Side-chain changes in a minibinder against a MazG-like protein

The target is a MazG-like family protein from Bacillus, or possibly one domain of it, with this sequence: MIKNDQIKVEDFILKHNLKTSIETRMLDLLSEIGELAKEVLKGNSYGTNSLVLTEDWADELGDVYFAVLCLAIESDVNIHQALNDTIEKYNKRIAVKSNPGSE

The binder is an 88-residue, three-helix minibinder that starts as: GYEEAIEYIKKAQELLEQLDKVKDDGSPEAKKKALELQLQLAENFVSFIEYMLENASNLPEPNRKILFIIKDVLNAMIEELKRRLANN

In silico complex, binder last:
């Protein structure tokens, strides 16, 4: 689960003495998203308009997720809590639109 | 469609190449340029992820959740990069 993933990555970073700057983590994340984007090109078949995602794309998504967790750790951010806050925000938006006369 | 995804990818590659040229230069000018490039990259990647969430066929739910996380982190990064640029 996402909650435990950050703990696992933090333990890995500490065990291997891999702490670094937030700046380095931001650069690493942007580089990995660039690699993920390139994998989209491999999945698009000739003569179709739909995006077809490959196994290589899913593997690279894992690398991006690892980089996100590293950045969260260096920034002292709990990524699980951050995601839950975002979901709760969208749920409130949906509820307001469904009950426009409610106060 | 597919053409829109290509434009995001192409712009990202151009920005990453520029960033790679300046990221290890310690000068104040290069540091500012790196922040500007990172901001442009992060903004481009938010648009790319929004496109993927709307247009990729049969995106599994776990992968969809990860894309939302990446987008949220990119938005937070954009705010921090803007703050750093404003303080220069």
């Amino acid at each position: 689960m996402i909650k435990n993933d950050q703990i696992k990555v933090e333990d890995f970073i500490l065990k291997h003495n891999l702490k670094t700057s937030i700046e380095t983590r931001m650069l690493d994340l942007l580089s990995e998203i660039g690699e993920l984007a390139k994998e989209v090109l491999k999945g698009n078949s000739y003569g179709t308009n739909s995006l077809v995602l490959t196994e290589d794309w899913a593997d690279e998504l894992g690398d991006v997720y690892f980089a996100v967790l590293c950045l969260a750790i260096e920034s002292d951010v709990n990524i699980h809590q951050a995601l839950n806050d975002t979901i709760e925000k969208y749920n409130k938006r949906i509820a307001v639109k469904s009950n426009p006369g409610s106060e | 469609g597919y053409e829109e995804a290509i434009e995001y990818i192409k712009k990202a590659q151009e920005l990453l190449e520029q960033l790679d040229k300046v990221k290890d230069d310690g000068s104040p000018e290069a540091k500012k340029k790196a922040l500007e490039l990172q901001l442009q990259l992060a903004e481009n990647f938010v648009s790319f992820i929004e496109y993927m969430l709307e247009n990729a066929s049969n995106l599994p739910e776990p992968n969809r959740k990860i894309l939302f996380i990446i987008k949220d982190v990119l938005n937070a990064m954009i705010e921090e990069l803007k703050r750093r640029l404003a303080n220069n």

The site is mostly helical. One target stretch presents M26, L27, L30, I33, G34, A37, V40 and L41, a loop adds L51 and L53, and further helical surface runs from W57 to Y90.

All structures and outcomes here are computed rather than measured, with each effect taken from a comparison of modelled interfaces. Each variant is made from the baseline, the best design so far, and compared with it. Residues belong to the binder unless marked as the target's.

1. Problem: What does Q38F/L74F do to the starting design? Solution: It brings a large predicted loss and is dropped. Q38 in helix 2 lies against target L27 and L30, and L74 in helix 3 against target I33. Neither phenylalanine can be placed reliably. The rings may be too bulky, but the contacts cannot establish this.

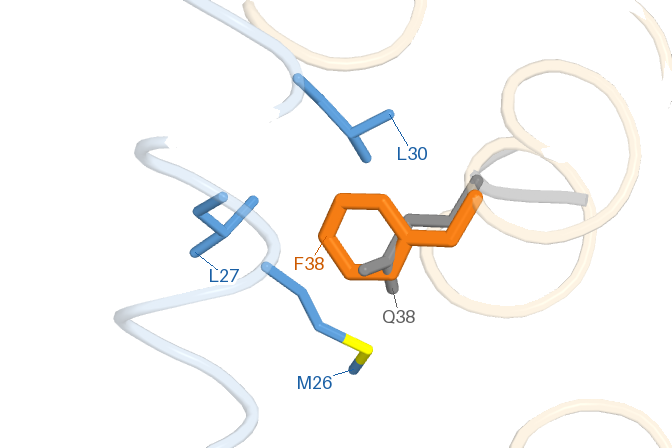
Q38F is shown with the old side chain in gray, the new one in orange and target M26, L27 and L30 in blue. Dashes in these pictures mark polar contacts in a single prediction; some don't hold up in repeat predictions, and the text doesn't count them.

2. Problem: How does I9V/F45Y fare? Solution: Predicted affinity rises, and both changes enter the baseline. Y45 in helix 2 keeps the ring's contacts with target L30, I33 and G34 and adds hydrogen bonds to the backbone of target L30 and G34. Glycine leaves that backbone accessible, which plausibly suits a hydroxyl. In helix 1, V9 adds target K38 to A37 and L41, and I6 now meets target L41, so either change could be responsible.

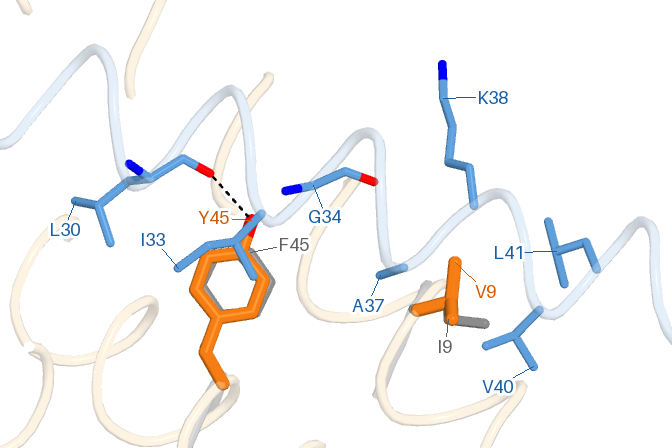
F45Y and I9V appear with target L30, I33, G34, A37, K38 and L41.

3. Problem: What follows from Q38M/N63D? Solution: The predicted effect is positive, and the pair is carried forward. M38 retains target L27 and L30 and reaches target M26, a nonpolar patch that probably suits methionine better than an amide. D63 in helix 3 stays against target L61 and gains a hydrogen bond to target W57, whose ring NH can donate to a carboxylate. Their contributions are not separated.

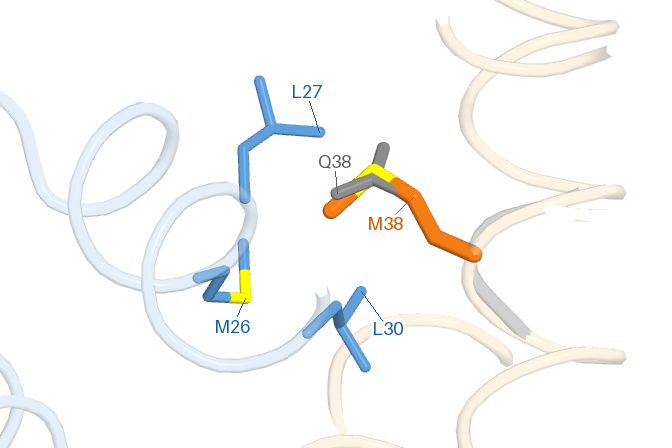
Q38M is drawn beside target M26, L27 and L30.

4. Problem: How does L67N/D72E in helix 3 compare? Solution: It ranks far lower and is discarded. E72 improves on the aspartate's faint contact with target T86 and forms a salt bridge with target K89. L67 only grazes target L36, W57 and L61, and N67 has no stable partner. Placing an amide in these nonpolar surroundings may cost more than the salt bridge returns.

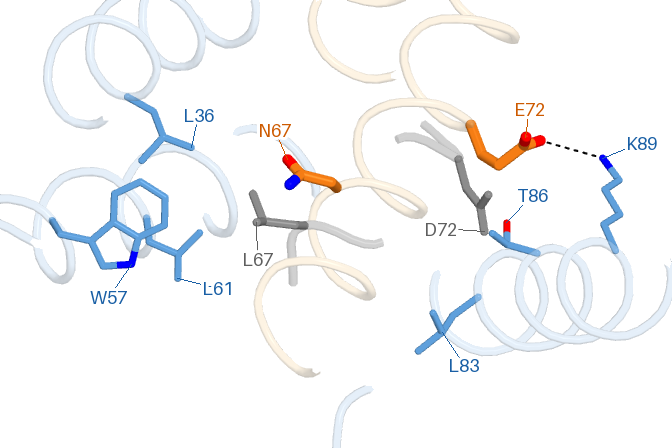
D72E and L67N appear with target L36, W57, L61, T86 and K89.

5. Problem: What is the effect of L59A/L74V? Solution: This variant is less likely to bind, by the model, so the baseline stays. Loop residue L59 rests on target L53 and W57, and alanine holds neither. V74 scarcely reaches target I33, which leucine contacts. Both shorter side chains give up hydrophobic contact, a likely reason for the loss.

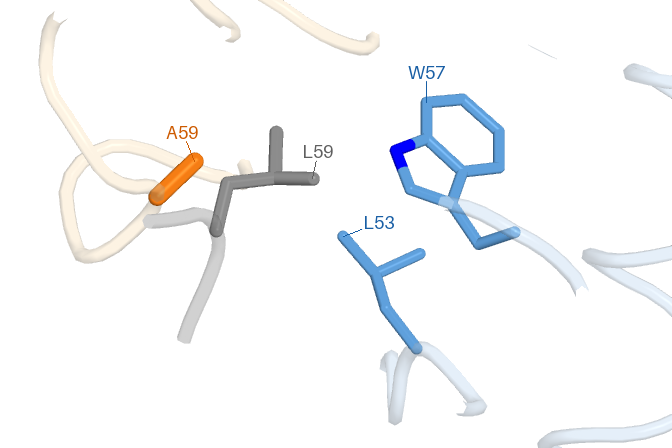
L59A is shown near target L53 and W57.

6. Problem: What happens with M52W/D63Y? Solution: Predicted affinity falls, and neither change is kept. W52 in helix 2 preserves the methionine's contacts with target V40, L51 and W57, and both new rings reach target L53. However, the hydrogen bond from position 63 disappears, L59 loses target W57, and I66 loses target Y65. The added bulk may displace more useful interactions.

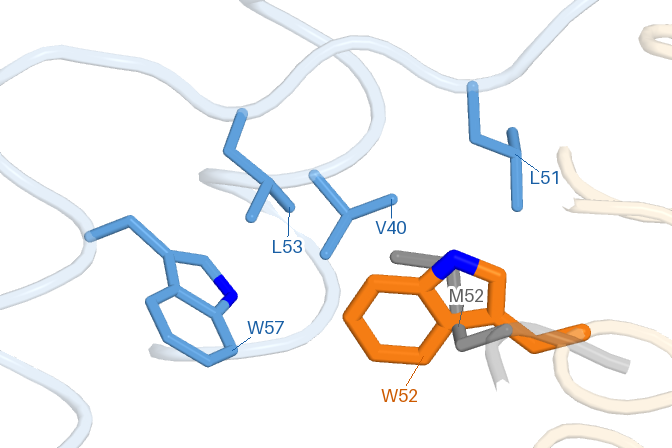
M52W is drawn with target V40, L51, L53 and W57.

7. Problem: Where does L19M/L41M rank? Solution: It ranks lower and is set aside. Position 19 in helix 1 still touches target L27, and position 41 in helix 2 still touches target L30, so the contacts do not explain the result. Methionine's greater flexibility may carry a cost.

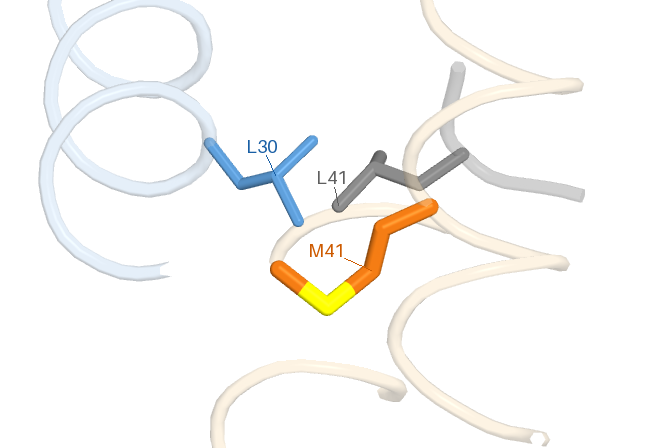
The binder's L41M appears beside target L30.

8. Problem: What does Y45H/L59I do? Solution: The predicted effect is about neutral, and the baseline stands. H45 keeps the backbone hydrogen bond to target L30 and contact with target I33 but loses target G34. I59 holds target L53 without W57. New contacts, L16 with target S31 and L67 with target W57, may compensate.

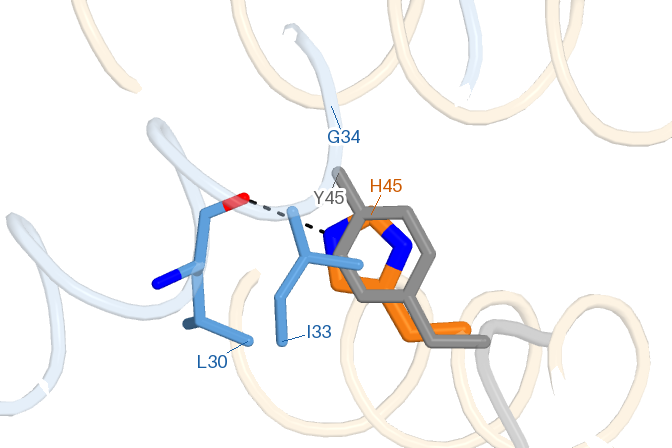
Y45H is shown with target L30, I33 and G34.

9. Problem: What comes of F48D/V73L? Solution: Predicted affinity falls steeply, and the pair is dropped. F48 in helix 2 covers target A37 and V40, whereas aspartate only brushes target A37. L73 in helix 3 firms up marginal contacts with target L29, V68 and L71. Trading a ring for a charge on a nonpolar surface is the likelier cause, though it is not tested alone.

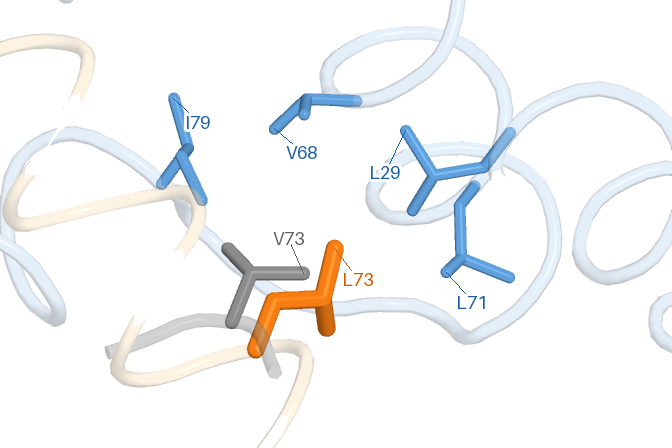
V73L is drawn among target L29, V68, L71 and I79.

10. Problem: How does I6L/L19A in helix 1 fare? Solution: The predicted effect is negative, leaving the baseline in place. L6 meets target L41 just as isoleucine does, but A19 nearly loses target L27. Q13 also parts from target K38, and M52 from target L51. These losses may outweigh new contacts made by Y2 and L16.

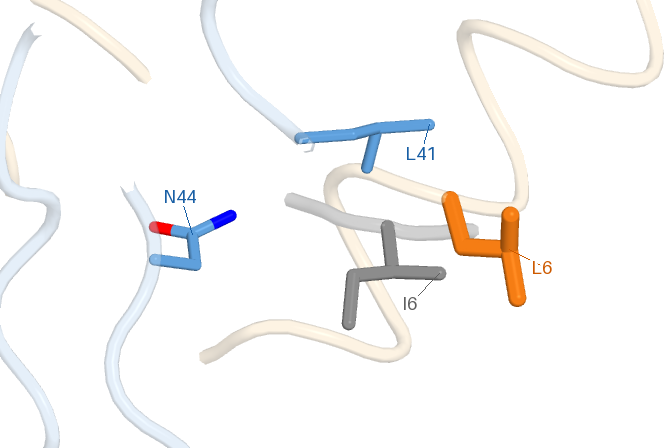
I6L appears with target L41 and N44.

11. Problem: What is the effect of I70V/D72V in helix 3? Solution: It gives a predicted gain and becomes the baseline. V70 keeps target I33 and V64 and adds target V68. V72 settles against target T86, which aspartate hardly reaches, while K65 gains target I2 and F68 gains target L83. Together, trimming one side chain and removing a charge may let this helix sit closer.

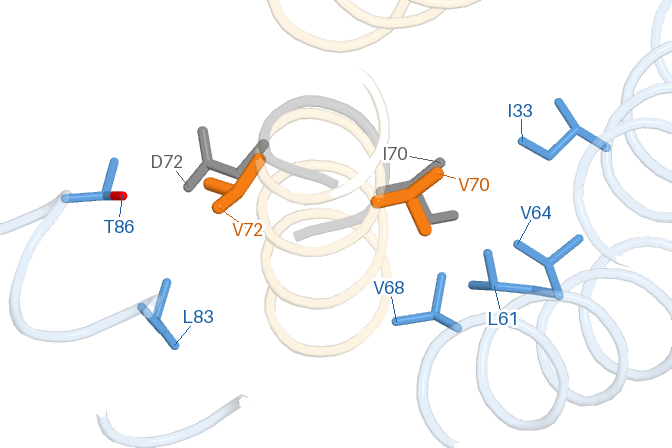
I70V and D72V are shown with target I33, V64, V68, L83 and T86.

12. Problem: What happens with M52A/V70F? Solution: By the model, the variant is far less likely to bind, and it is rejected. A52 lets go of target V40, L51 and W57. F70 adds target L61 and Y65 but leaves target I33, while L59 loses target L53 and I66 loses target Y65. A gap at 52, crowding at 70, or both could account for this.

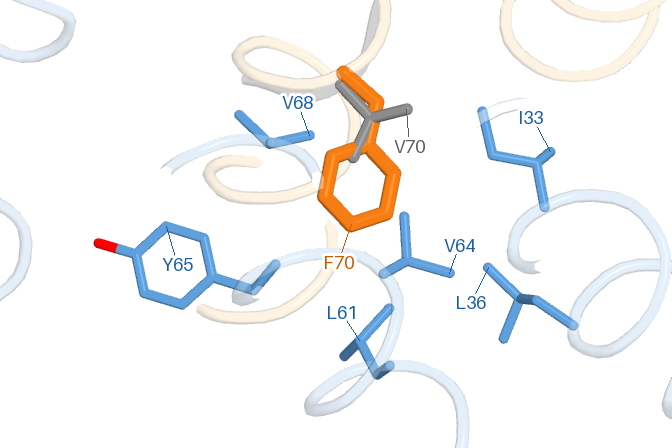
V70F is drawn with target I33, L61, V64, Y65 and V68.

13. Problem: How does V70I/M77V compare? Solution: It ranks about level and is not adopted. Restoring I70 gives up target V68, and V77 in helix 3 keeps target M26 but loses L30. Elsewhere, some contacts around the binder's loop lapse, while Y2 gains a hydrogen bond to the backbone of target L51, perhaps offsetting the losses. Valine at 70 does not appear essential.

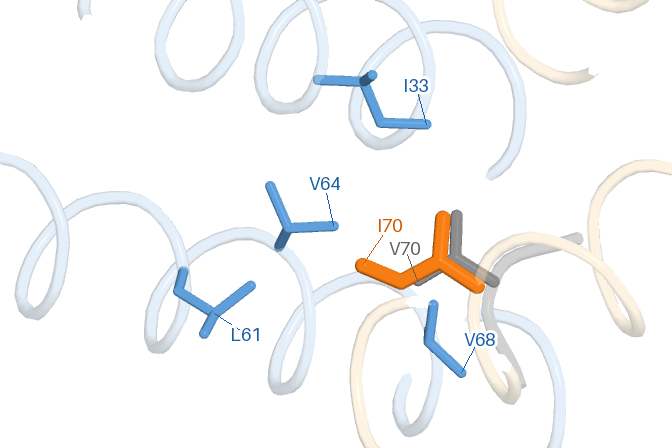
V70I appears beside target I33, L61, V64 and V68.

14. Problem: What follows from Y2L/N58E? Solution: Predicted affinity hardly moves, so the baseline is retained. At the start of helix 1, Y2 touches target N44 and L51, while leucine touches target S50 and L51. Loop position 58 only skims target L51 and L53 with either side chain. Both positions seem peripheral.

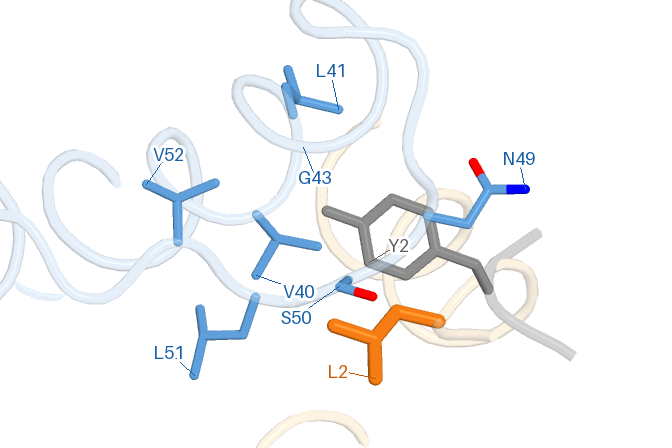
Y2L is shown with target V40, L41, N49, S50 and L51.

15. Problem: Where does Y2I/V73W rank? Solution: It ranks lower and is not kept. I2 retains target N44 and exchanges target L51 for V40 and N49. V73 touches target V68, and tryptophan extends to target L71, A72, S75, V77 and I79, while L59 loses target L53. The wider contact does not explain the loss, though accommodating so large a ring might strain the fit.

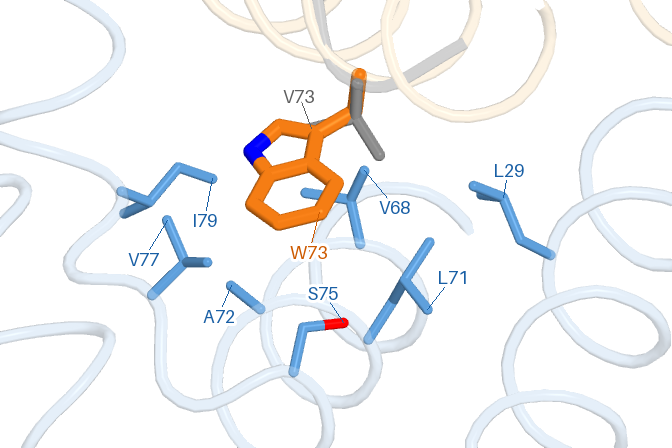
V73W is drawn among target V68, L71, A72, S75, V77 and I79.

16. Problem: What does Y2P/V73A do? Solution: There is no clear predicted gain or loss, and the baseline stays. P2 gives up target N44 and L51, while A73 still reaches target V68. I69 gains target Y65 and V72 gains target A82. This suggests that the tyrosine is dispensable and a small side chain can suffice at 73.

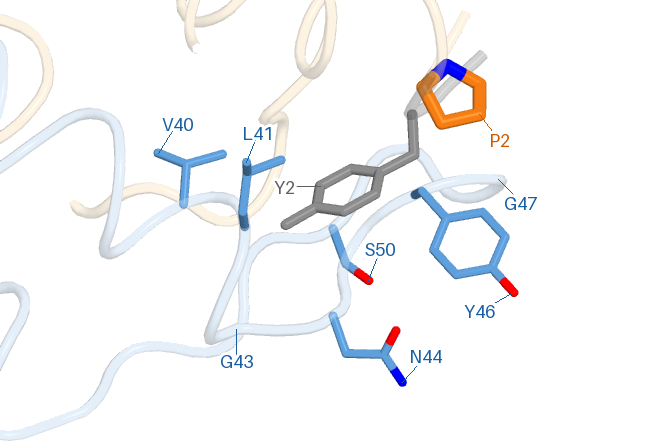
Y2P appears with target V40, L41, N44, Y46 and S50.

The best design is variant 11, which carries I9V/Q38M/F45Y/N63D/I70V/D72V. It ranks far higher than the start, and its interface is predicted with confidence. Its sequence is: GYEEAIEYVKKAQELLEQLDKVKDDGSPEAKKKALELMLQLAENYVSFIEYMLENASNLPEPDRKILFIVKVVLNAMIEELKRRLANN

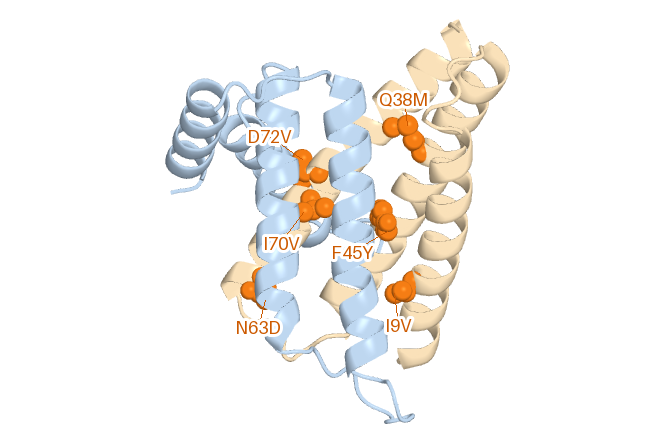
The final complex shows the target in pale blue, the binder in pale orange and the side chains that differ from the start as orange spheres.

The predictions favor a broad hydrophobic face with a few well-placed polar groups, although paired changes make each position's preference an inference. Along the target stretch from M26 to L41, they favor aliphatic side chains at 6, 9 and 74, leucine at 19 and 41, methionine at 38 and phenylalanine at 48. At 45 they favor a ring that can hydrogen-bond to the target backbone. Around target L51, L53 and W57, they favor M52 and L59, with aspartate at 63 as an acceptor. Helix 3 does best with L67 and modest nonpolar side chains at 70, 72 and 73. Its I66 and I69 contacts and the salt bridge from R84 to target E23 are present but untested, while positions 2 and 58 appear tolerant.

The predictions disfavor variants that put polar groups at 48 or 67, cut 19, 52 or 59 down to alanine, or introduce large rings at 38, 52, 63, 70, 73 or 74. Extra contacts alone do not ensure a predicted gain, and side chains that match the size and polarity of the target surface tend to fare better.